Substitutions in a nanobody against a DUF433 domain-containing protein

The target is a DUF433 domain-containing protein from Cyanobacteriota: MNKRTQLLEVIAALPEELVDQALNYVQMLQHPIQITPGVCGGQARIRNTRIPLWTLVSYRQQGAPDEELLANYPGLTAEDLSAAWHYYEQNPEQIDQEIAQDDLV

The starting nanobody, numbered sequentially along its chain: EVQLVESGGGLVQPGGSLTLSCAASGFTVSNQFMAWYRQAPGKKRELVAGIRFGDRTFYMDSVKGRFTISRDNAKNSVYLQMNSLRAEDTAVYYCARVYLSIPDPKKHHHWGQGTLVTVSS

Predicted structure:
Amino acid sequence: MNKRTQLLEVIAALPEELVDQALNYVQMLQHPIQITPGVCGGQARIRNTRIPLWTLVSYRQQGAPDEELLANYPGLTAEDLSAAWHYYEQNPEQIDQEIAQDDLV
Amino acid sequence: EVQLVESGGGLVQPGGSLTLSCAASGFTVSNQFMAWYRQAPGKKRELVAGIRFGDRTFYMDSVKGRFTISRDNAKNSVYLQMNSLRAEDTAVYYCARVYLSIPDPKKHHHWGQGTLVTVSS
Repeated sequence: MNKRTQLLEVIAALPEELVDQALNYVQMLQHPIQITPGVCGGQARIRNTRIPLWTLVSYRQQGAPDEELLANYPGLTAEDLSAAWHYYEQNPEQIDQEIAQDDLV
Repeated sequence: EVQLVESGGGLVQPGGSLTLSCAASGFTVSNQFMAWYRQAPGKKRELVAGIRFGDRTFYMDSVKGRFTISRDNAKNSVYLQMNSLRAEDTAVYYCARVYLSIPDPKKHHHWGQGTLVTVSS
């Protein structure tokens, strides 16, 4: 039995009370950058963390290398950072504006 | 010590133009994230435009096509060219450097006293 078929069988047998958690986990695997109303002010974030992309992008542009970011954010991976940089390349104006917003508003 | 001094504000009629200047000291503006903000009476301060390293710019929708942000590294200054001014552009305008501390990620804006722009008949 291949892994895809095994996964489908496991999901089909999943108790209904666990379906939302499983769906959220699968969505995070497919889309490591999440936008959820009420989390981080609705700003883009890394997976299920509360780390906004704009924070990581701002640090990188101030000269922080990936190694420093990974050291300061336990639980982030190099793949998380790659996904963040790719998201920024596709959404630069969104993230630039988030970096520049005055927190006093 | 970081200082930012805005100038160039004044009274102008609707449809008119002004150029705001922001002179920086204590750091160089080259490759810095610099932005203009404004605060109308009784309202919260709002972002207007920004300029990033590589001179990439962005503008809020309310000013796109009318305002232009630029910098002059030799004069260590940032500018906001404002064209086709409207009454709703009336505000005190502030220049800032956007900086984020590590490891405590607080945005660290340095503000001057601002420069008043009044758009009125």

Every structure and every change in binding described here comes from computation, not measurement.

What happens with R to W at position 56, where the binder's CDR2 arginine only grazes target Y88, P92 and D96? The variant is a poorer predicted binder, so the start remains the running best. The tryptophan cannot be placed reliably, but losing a positive charge near the acidic D96 may matter.

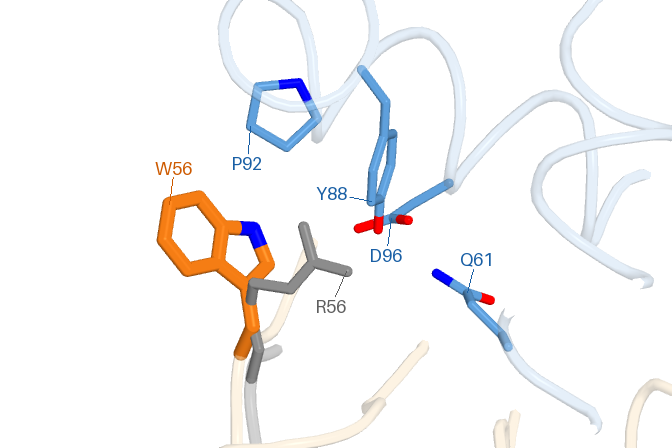
R to W at position 56 near target Y88, P92 and D96, with the old side chain gray, the new one orange and target residues blue. The close-ups each come from a single predicted structure, whose polar contacts are dashed; the text counts only contacts that most of the models share.

How do F to R at position 33, L to H at 100 and D to P at 104 fare together? Binder F33 rests on target D96, I99 and A100, while binder D104 skims target Y59. Binder L100 sits against target W54, T55, S58 and Y59, with a backbone hydrogen bond to Q62. This step underperforms in silico and is dropped. Its pose is uncertain, though making two hydrophobic contact residues polar is a plausible cost.

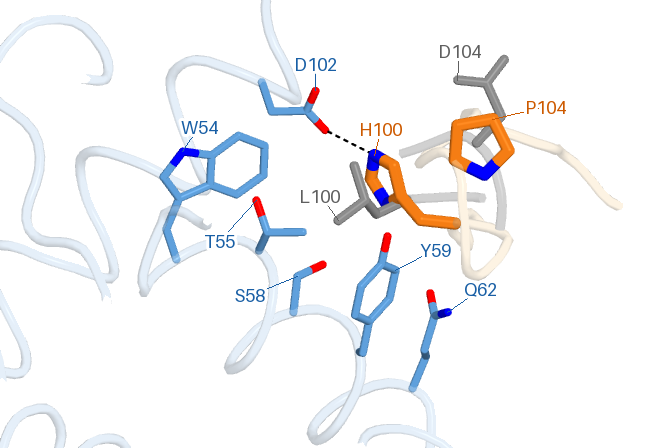
L to H at position 100 and D to P at 104, with target W54, T55, S58, Y59 and Q62.

What about P to G at position 105, where the CDR3 proline lightly brushes target T55 and Y59? The variant is predicted to bind better and becomes the running best. The glycine makes a backbone hydrogen bond to target Y59, and the binder's own Y59 gains one to target Q97, although binder Y37 and V98 stop packing against target A100. A freer backbone probably lets the loop settle.

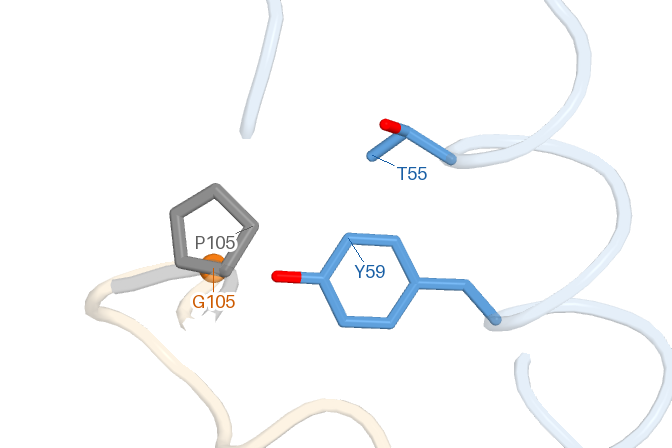
P to G at position 105, with target T55 and Y59.

What follows from R to Y at position 52, R to L at 56 and P to L at 103? Binder R52 contacts target Q61, hydrogen-bonds to Y88 and forms a salt bridge with D96. Binder R56 leans on target P92, and binder P103 hardly reaches target Y59. The combination comes out behind in the prediction and is discarded. No dependable pose emerges, but removing both arginines may leave target D96 without a charge partner.

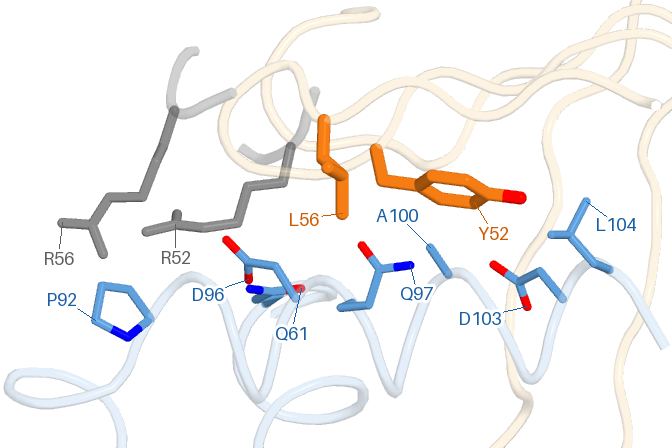
R to Y at position 52 and R to L at 56, with target Q61, P92, D96 and Q97.

What if the binder takes F to L at position 33, F to V at 58 and S to L at 101? Its two rings together cover target D96, Q97, I99 and A100, and its serine has a backbone hydrogen bond to target Y59. The result is expected to be a far weaker binder and is not kept. Smaller side chains may cover the target helix less well, but the geometry is unresolved and no substitution is isolated.

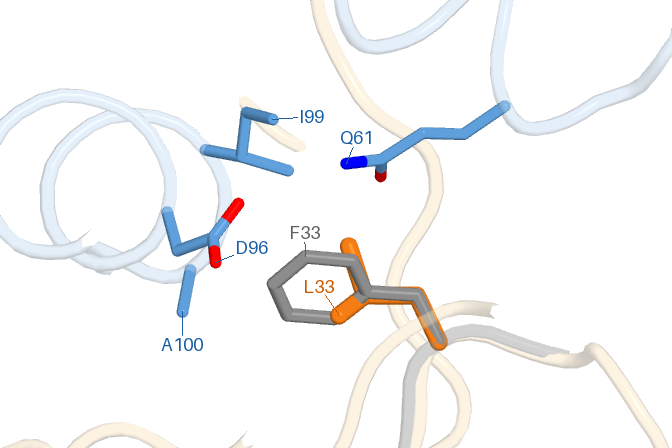
F to L at position 33, laid onto the earlier design's pose, with target Q61, D96, I99 and A100.

How does R to T at position 52 fare, replacing the arginine that engages target Q61, Y88 and D96? It outperforms the running best in silico and takes its place. The threonine lies against target D96, and binder R56 takes over the salt bridge, while binder Y59 loses its bond to target Q97. A small residue here may give the neighboring arginine room to reach the acid.

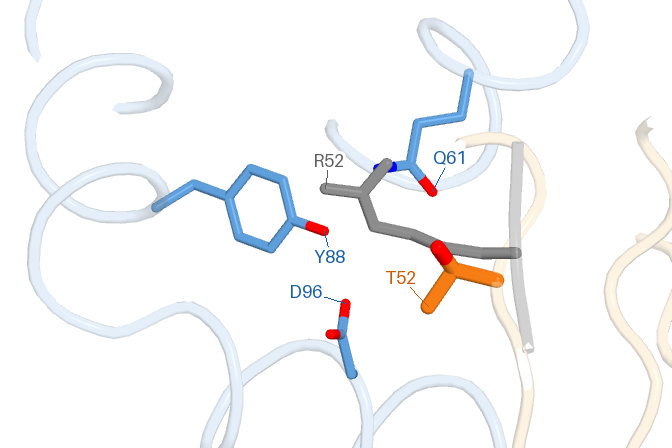
R to T at position 52, with target Q61, Y88 and D96.

What does S to W at position 101 do, given the serine's backbone hydrogen bond to target Y59? The variant is predicted to bind worse, so serine stays. The tryptophan only grazes that tyrosine, the bond is gone, and several contacts shift elsewhere. Its bulk may push the loop out of position.

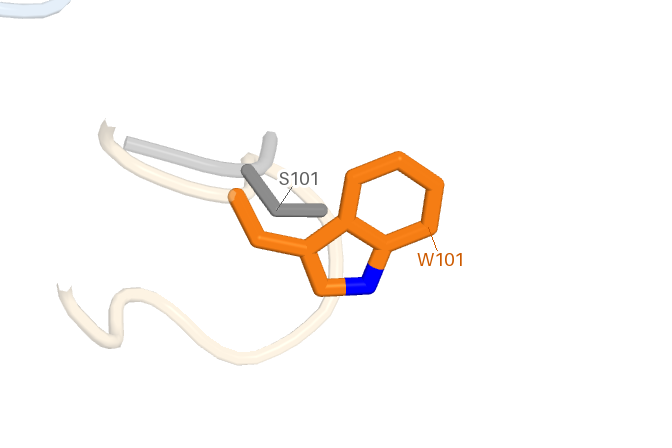
S to W at position 101, with no target residue close enough to be drawn.

And R to M at position 56, now that the arginine touches target P92 and pairs with D96? This step comes out behind in the prediction and is set aside. Methionine keeps the P92 contact but cannot form the salt bridge, a loss that apparently outweighs binder Y59 regaining its bond to target Q97.

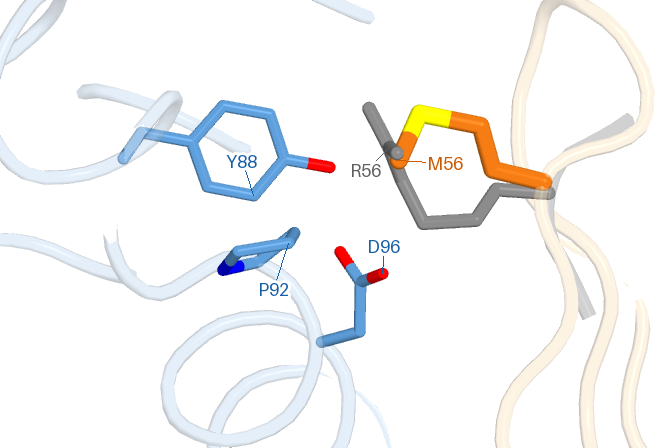
R to M at position 56, with target Y88, P92 and D96.

What comes of F to Y at position 33, T to R at 52 and K to Q at 107? Binder F33 covers target D96, I99 and A100, and binder T52 also meets D96. Binder K107 lies along target W54 and I99 and hydrogen-bonds to the backbone of E98, I99 and Q101. The variant is a far poorer predicted binder, and the running best stands. There is no trustworthy pose, but the step reverses an earlier gain and removes a charge that probably suits the carbonyls at the end of the target helix.

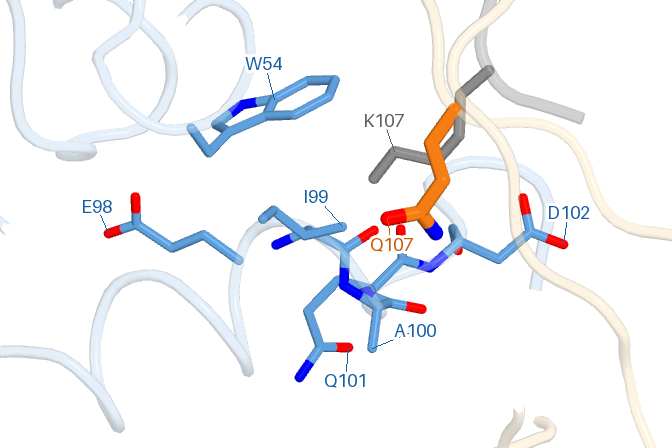
K to Q at position 107, laid onto the earlier design's pose, with target W54, E98, I99 and Q101.

Where does H to Y at position 109 lead, when the histidine hydrogen-bonds to the backbone of target A100? Predicted binding is about the same, and histidine is retained. The tyrosine trades that bond for contact with target D102, perhaps an even exchange, while binder F53 loses touch with target Q62.

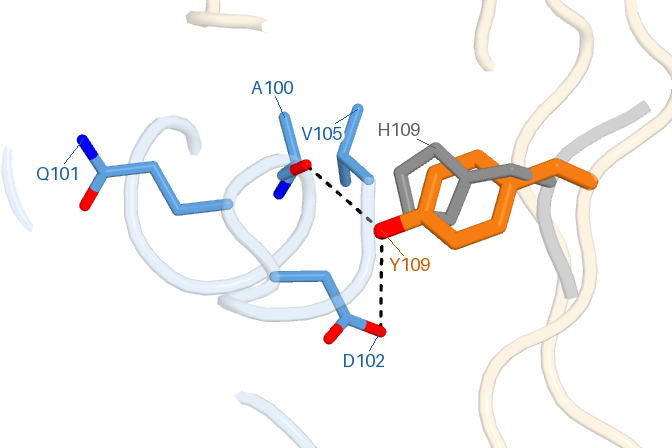
H to Y at position 109, with target A100, Q101, D102 and V105.

What of R to I at position 56, again replacing the partner of target P92 and D96? It underperforms in silico, so arginine remains. Isoleucine scarcely reaches D96, though binder Y59 recovers its bond to target Q97. As with methionine, the missing charge is the likely cost.

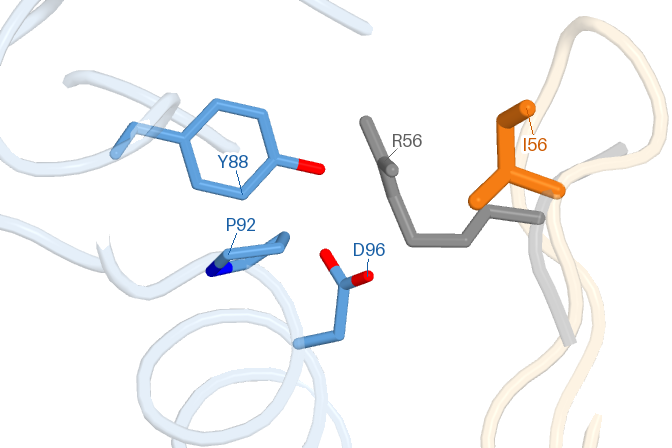
R to I at position 56, with target Y88, P92 and D96.

How does the binder respond to F to L at position 53, V to T at 98 and K to Y at 107? Its F53 contacts target Q61 and Q62, its V98 meets target I99, and its K107 bonds to the target backbone at the helix end. The variant is predicted to bind far worse and is dropped. Its contacts cannot be assigned with confidence. Losing the lysine is again a suspect, though the other substitutions may contribute.

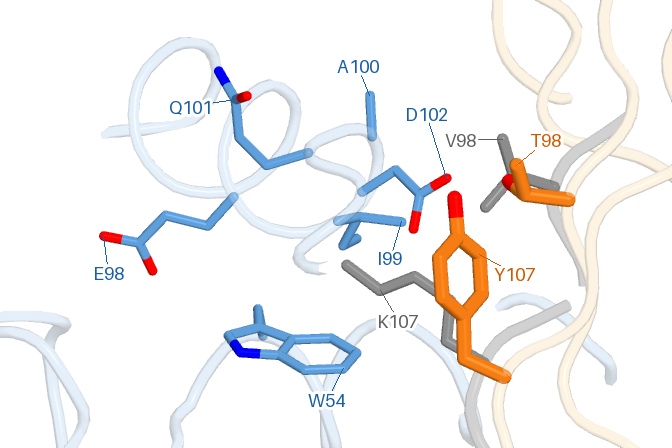
K to Y at position 107 and V to T at 98, laid onto the earlier design's pose, with target W54, E98, I99 and Q101.

What results from F to Y at position 58, I to Y at 102 and H to R at 109? The phenylalanine covers target D96, Q97 and A100, the isoleucine rests on target Y59, and the histidine bonds to the backbone of target A100. The trio comes out far behind in the prediction and is not carried forward. Three larger side chains might crowd the interface, but no reliable pose shows this.

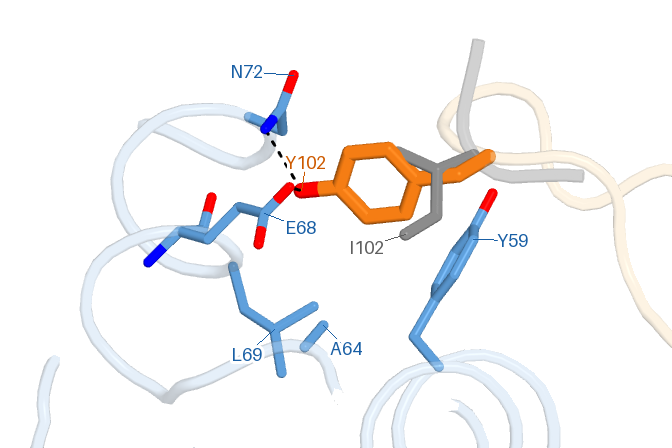
I to Y at position 102, with target Y59, E68, L69 and N72.

What is the effect of G to R at position 105, where the glycine now only skims target Y59? The prediction is essentially unchanged, so glycine stays. The arginine brushes target Y59, N72 and Y73, seemingly adding little.

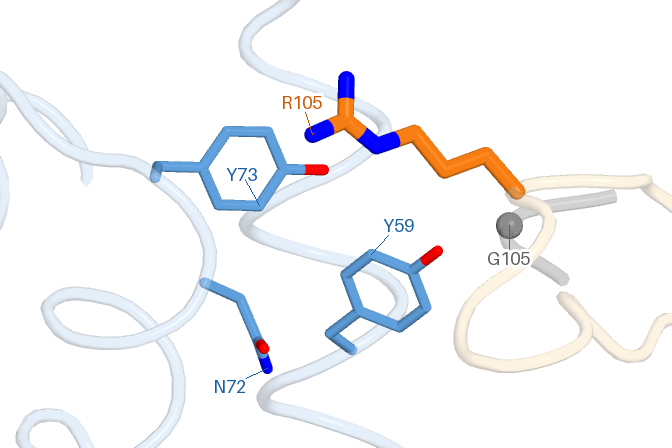
G to R at position 105, with target Y59, N72 and Y73.

And G to I at position 105, from the same light contact with target Y59? This variant is expected to be a weaker binder and is discarded. Isoleucine sits against target Y59 and Y73, and binder K107 gains contact with target D103, so the contacts do not explain the result. Like proline, a beta-branched residue may restrict the loop more than glycine or arginine does.

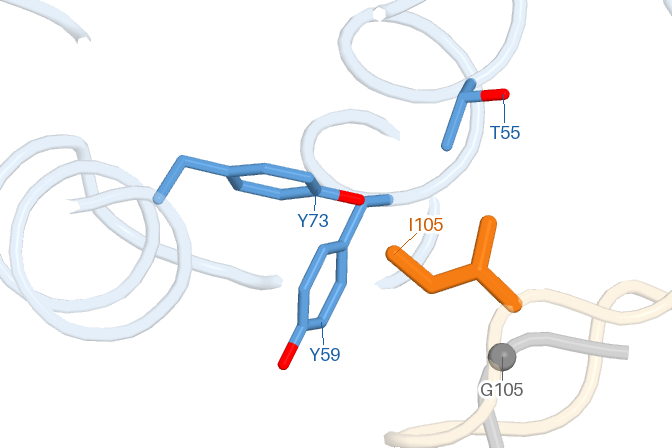
G to I at position 105, with target T55, Y59 and Y73.

How do F to P at position 53, S to D at 101 and I to L at 102 fare? The phenylalanine touches target Q61 and Q62, while the serine's backbone bond and the isoleucine's packing both involve target Y59. The variant is a far better predicted binder and becomes the running best. Proline keeps the Q61 contact, aspartate keeps the backbone bond, and leucine reaches target E68 as well as Y59. Binder Y59 also regains its bond to target Q97. The loops may fit more comfortably, but these modest changes do not fully explain the gain, and no single substitution can be credited.

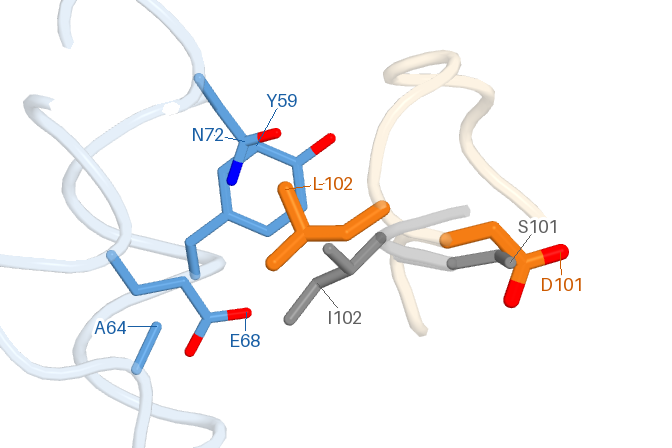
I to L at position 102 and S to D at 101, with target Y59, A64, E68 and N72.

That design is the overall best, carrying T52, P53, D101, L102 and G105: EVQLVESGGGLVQPGGSLTLSCAASGFTVSNQFMAWYRQAPGKKRELVAGITPGDRTFYMDSVKGRFTISRDNAKNSVYLQMNSLRAEDTAVYYCARVYLDLPDGKKHHHWGQGTLVTVSS

It is predicted to bind far better than the start, with moderate confidence in the modelled interface.

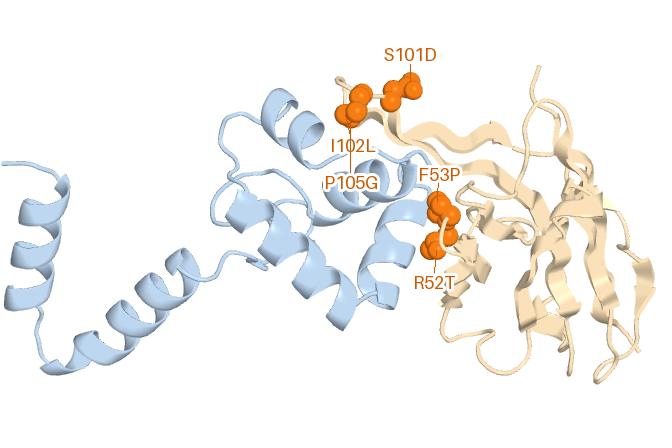
The final complex, with the target pale blue, the binder pale orange and side chains that differ from the start as orange spheres.

Against this target, the predictions favor hydrophobic cover of two patches: binder F33 and F58 on the target helix from D96 to A100, and binder L100 and L102 around target Y59. They also favor positive charges, with binder R56 beside target D96 and binder K107 at the helix end. Of these, only R56 is tested alone. Binder R45 and K64, never varied, add modelled salt bridges to target D102 and E93.

Around those contacts, the predictions prefer a small threonine at binder position 52, a flexible residue at 105, and P53, D101 and L102 as a set. They disfavor hydrophobic replacements at 56, tryptophan at 101, proline or isoleucine at 105, and the tested combinations that replace binder F33, F58, L100 or K107.